# Editing a minibinder against a pyridoxamine 5'-phosphate oxidase family protein

How does a small protein grip a surface of β-strands bordered by proline-rich loops? Nonpolar groups need a close fit, while polar groups give up water when buried and need a new hydrogen-bond partner. This is the problem posed by our target, a pyridoxamine 5'-phosphate oxidase family protein from Actinomycetota. Every structure and outcome here is computed from a prediction of the complex, and none is measured.

Target sequence: MLGMMSIAVGLAALAERIDEFGPIAYLVSVSSEGSPHVVSVRTSWEDGRVVVGAGRQTLANAEARPDVTLLWSAPPGSGYCLIVDGTARLLPDAAEPTLGIDPTTGVLHRTPEGDPAEPSCIKLLSPS

Starting binder, 63 residues: LPFDLVVYQVKLKDADKIADKIRKQAKKNGQIVQVMVFPLEDGKHADILVFYMDGSAPYGYNR

This is the structural model for those sequences.
């Protein structure tokens, strides 16, 4: 029960929360200089992964360094953002360059403006 | 990622001033890699994304 629930429940919980936050996220990748590159992307949930279109720089970054982060900002007044780490792969057969991001971690993280009486971190998906 | 990330959501009219304050404070201490400002579509708020050197953030998702 617990082992199967930790992975399948984690992905289901993550998908549900992504749907609640909406389709627009920031995609963070690492440039060849080691700096963060951030673009706003429209996400969809397909077959247990997040799918986004990739511009030239994002594609180059993610192909060289596939560990990326997606961030959905807190809706005004909510006090939590959603942060998803994952592994990016170029999807075949797309008309435009498209990344599939397989989630490895997913957390709700309290913003500095959030209520300090609330949990600082709520894990939705963990690697183990 | 080799960064810690902290996100502030502020009023859009204050965002550039707050971001610049964060940059100046962190430049003095050498903790911040980059600060970025993204206006929200409500026309009233912005996100400030603050990237710290790994392990340097006072607050971050890597806890």
């Amino acid at each position: 029960m617990l082992g199967m629930m930790s992975i399948a429940v984690g992905l289901a919980a993550l998908a549900e929360r992504i749907d609640e936050f909406g389709p627009i996220a920031y995609l963070v990748s690492v440039s060849s200089e080691g700096s963060p590159h951030v673009v706003s992307v429209r996400t969809s949930w397909e077959d247990g992964r997040v799918v986004v279109g990739a511009g030239r720089q994002t594609l180059a970054n993610a192909e060289a360094r596939p560990d990326v982060t997606l961030l959905w900002s807190a809706p005004p007044g909510s006090g939590y953002c959603l942060i998803v780490d994952g592994t990016a792969r170029l999807l075949p057969d797309a008309a435009e360059p498209t990344l599939g991001i397989d989630p490895t971690t997913g957390v709700l993280h309290r913003t500095p403006e959030g209520d300090p009486a609330e949990p600082s971190c709520i894990k939705l998906l963990s690697p183990s | 990622l080799p960064f810690d990330l902290v996100v502030y959501q502020v009023k859009l009219k204050d965002a550039d001033k707050i971001a610049d304050k964060i940059r100046k404070q962190a430049k003095k201490n050498g903790q911040i890699v980059q600060v970025m400002v993204f206006p929200l579509e409500d026309g009233k708020h912005a996100d400030i994304l603050v990237f710290y050197m790994d392990g340097s953030a006072p607050y971050g998702y890597n806890r």

Each mutant is compared with the working design, the best so far. Edits always refer to binder residues, and because they come in pairs, an outcome belongs to the pair.

## The terminal loops and the sheet

Would F3->Y/Y61->N be predicted to bind less well than the starting design? Both positions lie in loops. F3 rests on target S35 and P36, and Y61 on target I83 and H109.

Result: Yes, less well, so the starting design stays. Y3 keeps its neighbours and adds hydrogen bonds to the backbone of target G34 and S35, but N61 has no steady contact. Losing the ring at position 61 may cost more than those bonds return.

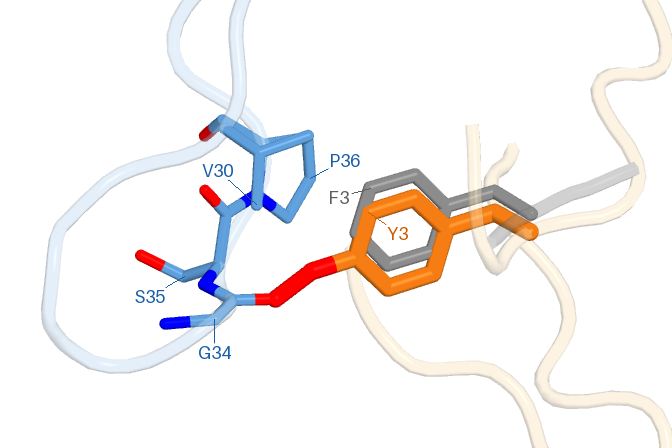
Close-up of F3->Y with target V30, G34, S35 and P36, showing the old side chain in gray, the new one in orange and target residues in blue. Throughout, dashed lines are the polar contacts of just the one model drawn; only those that persist from model to model count as bonds in the text.

Is Q9->L/F51->V a predicted gain in affinity? Q9, in the binder's first strand, hydrogen-bonds to the backbone of target A74. F51, in the third, covers target V28, P36 and V38.

Result: No, predicted affinity is about the same, and the pair is not kept. L9 only grazes target T111 and G114, and V51 retains just P36. The binder shifts, bringing its Y8, I18 and I22 against target P116, which may offset the losses.

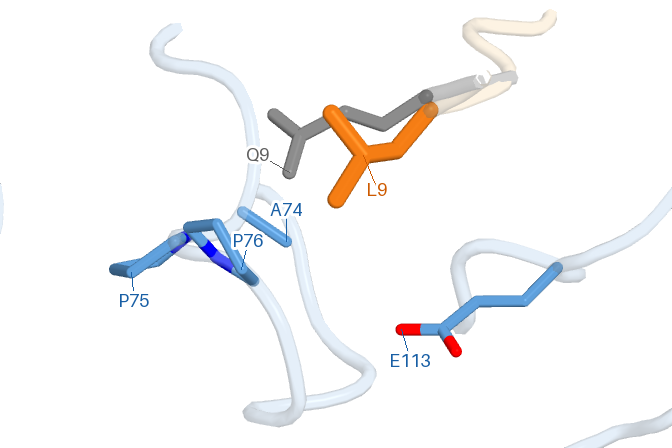
Close-up of Q9->L with target A74, P75, P76 and E113, the old binder overlaid on the new pose.

## The helix and the N-terminal segment

Is Q25->W/V37->I expected to be worse at binding than the working design? Q25 sits in the helix and V37 in the second strand, and neither touches the target steadily.

Result: No, it is predicted to be better, and it becomes the working design. In a shifted pose, W25 lies against target L125, S126 and P127 and hydrogen-bonds to the L125 backbone. The broad indole plausibly extends the interface, though I37, still out of contact, could contribute through the binder's fold.

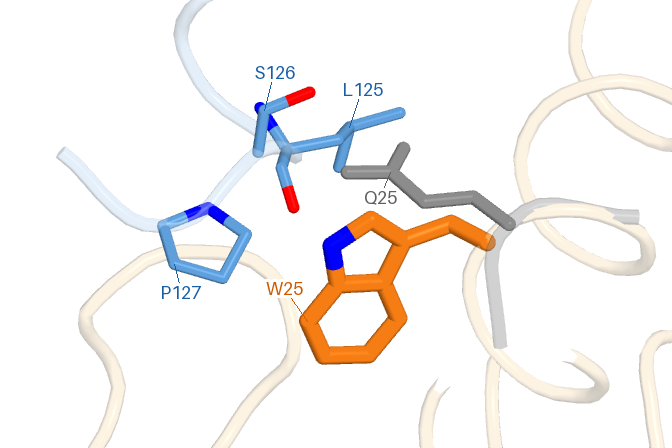
Close-up of Q25->W with target L125, S126 and P127, the old binder overlaid on the new pose.

Does L1->I/D14->P improve the modelled fit to the target? L1, at the N-terminus, touches target T69. D14, in the helix, rests on target A117 and hydrogen-bonds to its backbone.

Result: No, predicted binding worsens, and the pair is dropped. I1 reaches target V28, V30, V68 and T69, but P14 loses A117, the pose moves, and binder W25 leaves target L125. Proline cannot replace aspartate's hydrogen bond and may disturb the helix.

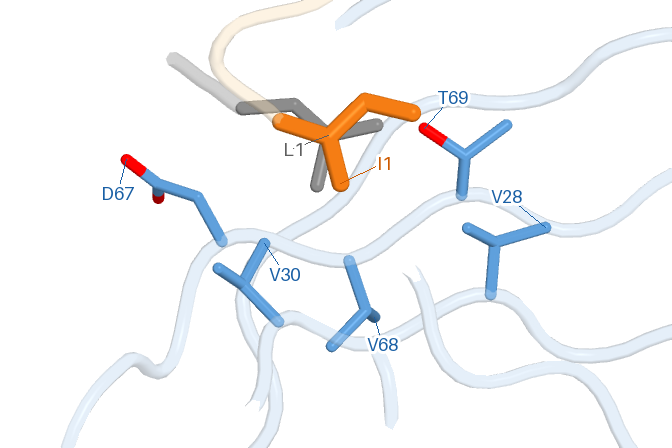
Close-up of L1->I with target V28, V30, D67, V68 and T69.

Which label would you predict for P2->I/V7->Y: beneficial, detrimental or neutral? P2, in the N-terminal loop, touches target V30. V7, in the first strand, sits on target L71 and C81 and makes a backbone hydrogen bond to target H109.

Result: Beneficial in the prediction, and both edits are carried forward. Y7 keeps L71 and C81, reaches target A74 and T111, and hydrogen-bonds to target S73 and the A74 backbone. I2 only brushes V30, so tyrosine is the likelier contributor: its ring can cover nonpolar surface while its hydroxyl reaches a polar edge.

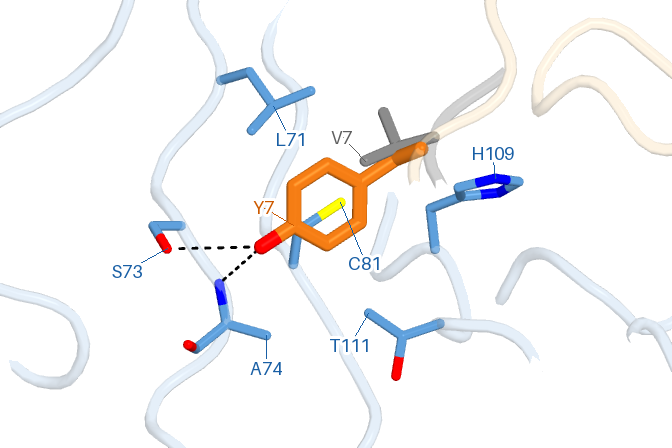
Close-up of V7->Y with target L71, S73, A74, C81, H109 and T111.

Would V6->H/Y7->T be expected to bind less well than the working design? V6, also in the first strand, has no steady contact, while Y7 makes the contacts just described.

Result: Yes, predicted binding is weaker, and the working design stands. H6 picks up target P112, but T7 holds only L71. Threonine has a hydroxyl too, but is probably too short to bring it to target S73 or A74.

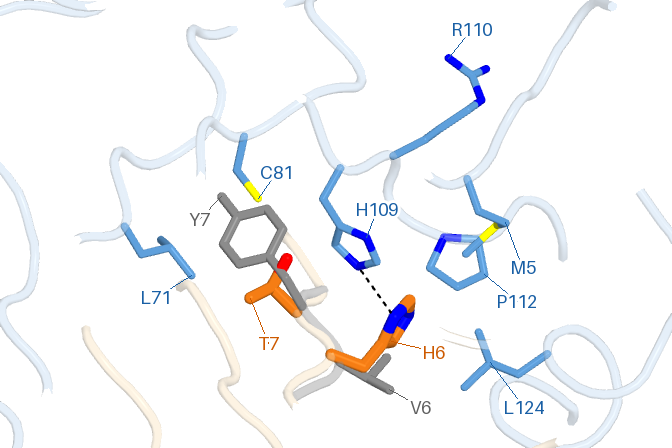
Close-up of V6->H/Y7->T with target M5, L71, C81, H109, R110, P112 and L124.

## The strands and adjoining loops

Is M36->E/F51->Y a predicted gain in affinity? M36, in the second strand, lies on target P36 and V38. F51 shares that patch and also covers target V28.

Result: No, it lowers predicted affinity and is discarded. The binder shifts, with Y51 keeping phenylalanine's neighbours and E36 only skimming V38. A carboxylate and a hydroxyl are probably costly to bury against valine and proline side chains, which offer no hydrogen bonds.

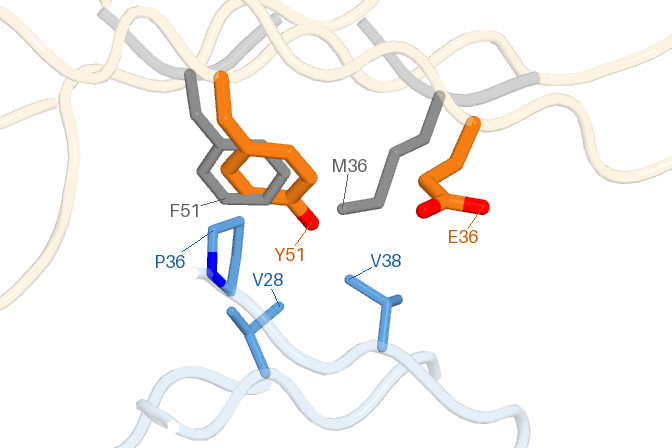
Close-up of M36->E/F51->Y with target V28, P36 and V38.

Is Y8->F/D42->E modelled as worse at binding than the working design? Y8, in the first strand, rests on target P116. D42, in a loop, grazes target P76.

Result: Yes, worse in the prediction, so it is set aside. E42 settles onto P76, but F8 only brushes target P112, and as the pose changes binder I18 loses target P116 and A117. The tyrosine hydroxyl may help seat this loop, although no hydrogen bond from it is evident.

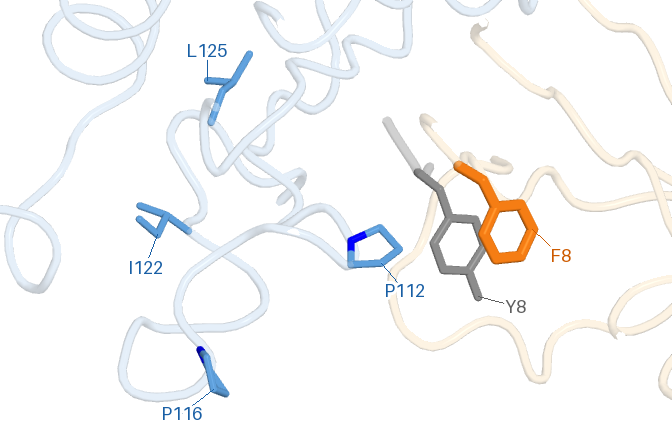
Close-up of Y8->F with target P112, P116, I122 and L125.

Does L1->M/V6->D improve the modelled fit? L1 touches target T69, and V6 has no steady partner.

Result: Yes, predicted binding improves, and this is the new working design. M1 lies on target I83 and makes a backbone hydrogen bond to target D85. Its flexible, unbranched side chain may let the terminus settle there. D6 makes no steady contact, so any part it plays is unexplained.

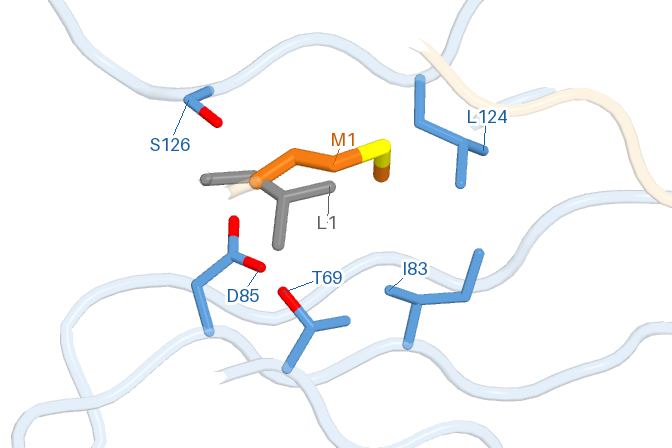
Close-up of L1->M with target T69, I83, D85, L124 and S126.

## The third strand and the C-terminus

Is D47->W/R63->W predicted to be beneficial, detrimental or neutral? D47, in the third strand, sits against target Y26 and hydrogen-bonds to it and to target S73. R63, at the C-terminus, has no steady contact.

Result: Strongly detrimental in the prediction, and it is dropped. The binder cannot be placed with confidence, so new contacts cannot be read. A bulky indole probably fits poorly where a small carboxylate joined two polar partners, though W63 may share the blame.

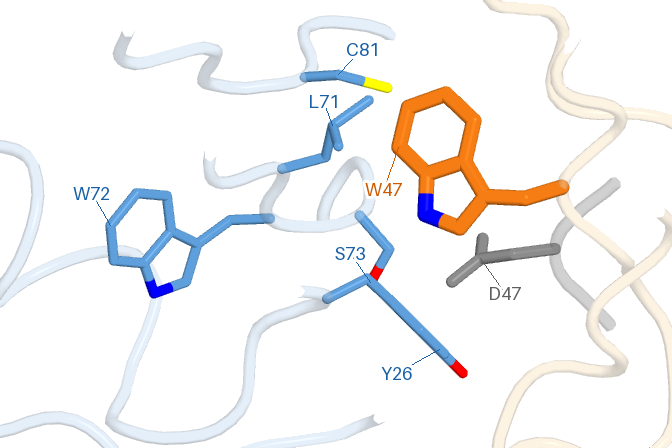
Close-up of D47->W with target Y26, L71, W72, S73 and C81.

Would F51->D/R63->Y be predicted to bind less well than the working design? F51 spans target V28, P36 and V38, while R63 holds nothing steadily.

Result: Yes, far less well, and neither edit is kept. D51 retains only P36, Y63 finds no partner, and the shifted binder pulls its I2 off target V28, S29 and V30. Valine at 51 was tolerated in an earlier pair, so charge on this nonpolar patch is a likelier problem than size alone. Losing R63 could also matter, since both mutants lacking it fare very poorly.

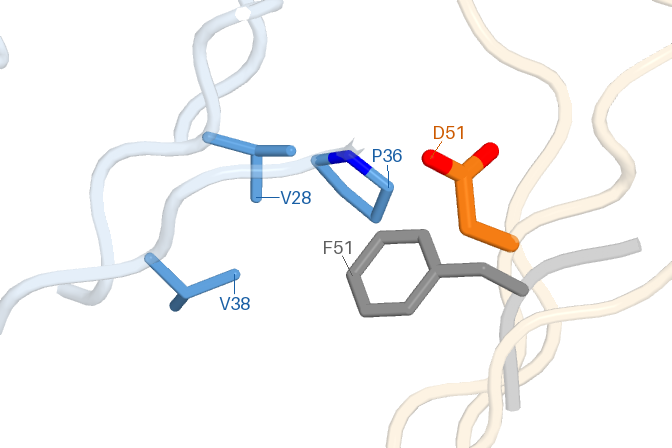
Close-up of F51->D with target V28, P36 and V38.

Is D42->V/L49->S a predicted gain in affinity? D42 grazes target P76, and L49, in the third strand, lightly touches target Y26 and V38.

Result: No, predicted affinity falls sharply, and the working design stays. V42 has no steady contact, S49 just reaches target L71, and binder Y8 leaves target P116 as the pose moves. Such light contacts hardly explain the size of the drop. Leucine may support the binder's sheet or help exclude water.

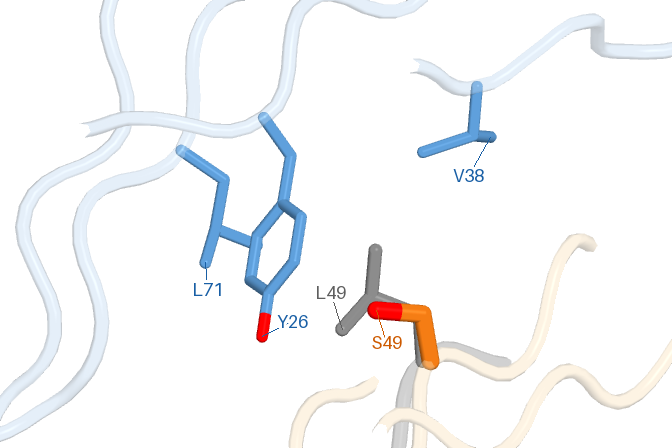
Close-up of L49->S with target Y26, V38 and L71.

## The rim of the interface

Is F3->Y/L40->S expected to be worse at binding than the working design? F3 now contacts target V28, V30, S35 and P36. L40, in a loop, brushes target Y26 and S73.

Result: Yes, it is predicted to be worse and is discarded. Y3 hydrogen-bonds to the backbone of target G34 but leaves V28 and V30, and S40 loses contact. Binder I2 also comes off target V28, S29 and V30. Both mutants with Y3 gain hydrogen bonding yet fare worse, hinting that a plain ring suits this spot, though neither tests it alone.

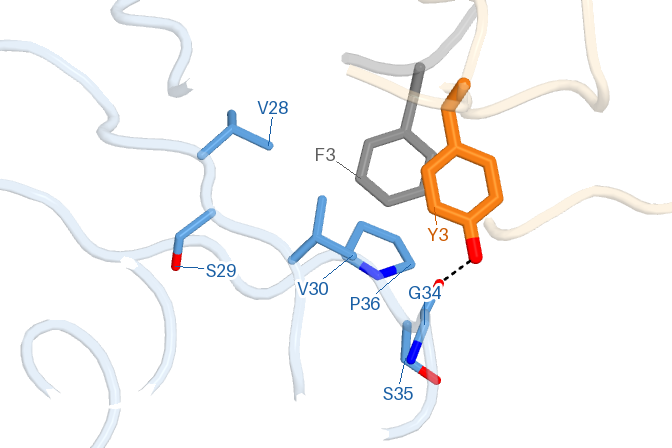
Close-up of F3->Y with target V28, S29, V30, G34, S35 and P36.

Does Q34->E/M53->N improve the modelled fit? Q34, in the second strand, hydrogen-bonds to target S35. Both it and M53, in a loop, rest on target P36.

Result: No, predicted binding worsens, and the pair is left behind. The pose shifts, with E34 preserving glutamine's contacts and N53 losing P36. Reduced nonpolar cover of the proline is a likely cause, though the added charge may also count.

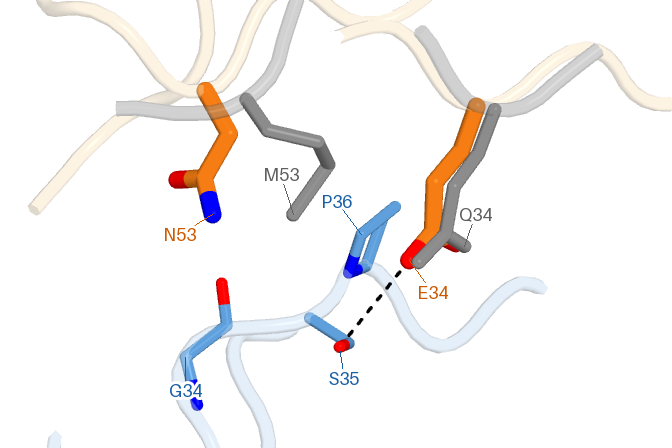
Close-up of Q34->E/M53->N with target G34, S35 and P36.

What label would you predict for W25->Q/Y61->S: beneficial, detrimental or neutral? In the working design, W25 now lies on target P119 and Y61 on target C121.

Result: Detrimental in the prediction, so both rings stay. Q25 has no steady contact, S61 only skims C121, and the binder shifts. Smaller polar side chains probably cover too little of this loop, in line with the earlier edits at both positions.

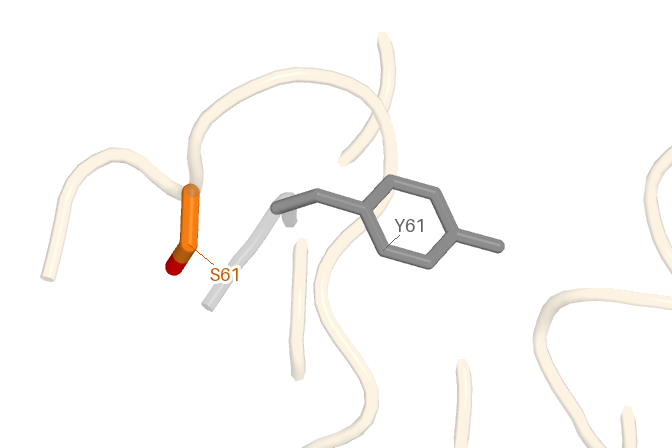
Close-up of Y61->S, the old binder overlaid on the new pose, with no target residue near enough to be drawn.

Would Y7->F/M53->G be expected to bind less well than the working design? Y7 sits on target L71, A74 and C81 and hydrogen-bonds to the A74 backbone. M53 touches target P36.

Result: Yes, predicted binding is weaker, and the pair is not kept. In a shifted pose, F7 contacts target L71, S73 and C81 without the hydrogen bond, and G53 loses P36. Either loss could be responsible.

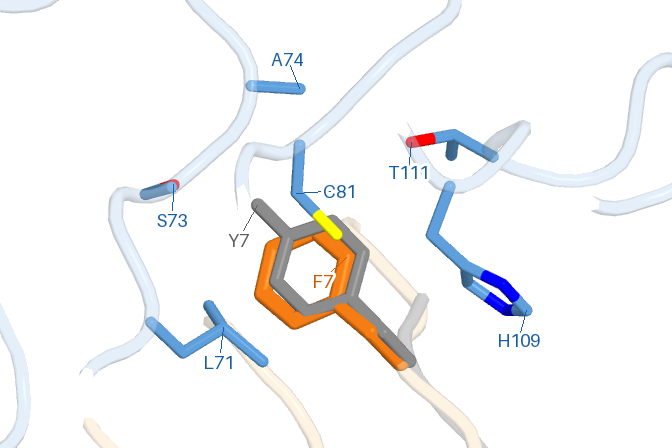
Close-up of Y7->F with target L71, S73, A74, C81, H109 and T111.

## What this target wants

The best design overall carries L1->M/P2->I/V6->D/V7->Y/Q25->W/V37->I. It is predicted to bind far better than the start, with a confidently modelled interface.

Final binder: MIFDLDYYQVKLKDADKIADKIRKWAKKNGQIVQVMIFPLEDGKHADILVFYMDGSAPYGYNR

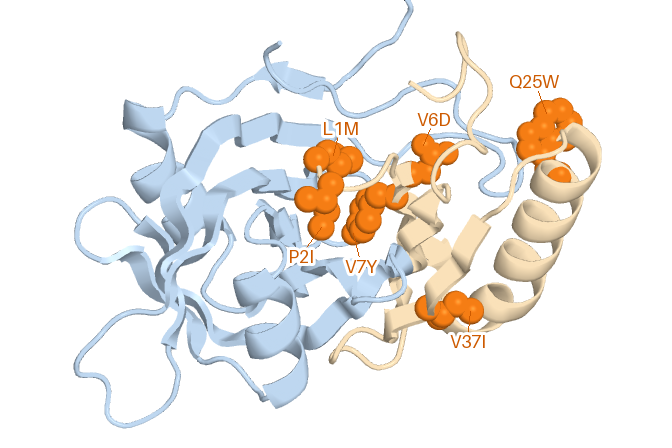
The whole final complex, with the target in pale blue, the binder in pale orange and side chains that differ from the start as orange spheres.

The predictions favor nonpolar cover for the target's V28, V30, P36 and V38 patch, supplied by binder I2, F3, M36, F51 and M53. Beside it, binder M1 reaches target I83 and D85. Along the target loop from P112 to C121, they favor large rings: binder Y8, W25 and Y61.

Around target Y26, S73 and A74, they favor polar groups of the right reach. Binder Y7 combines a ring on target L71 and C81 with a hydrogen bond to A74, while the small carboxylate of binder D47 links target Y26 and S73.

Allowing for the pairing of edits, the predictions argue against charge at binder positions 36 and 51, bulk at 47, proline at 14, and small polar replacements at 7, 49, 53 and 61. They also give no reason to trade nonpolar cover for an extra hydrogen bond at position 3.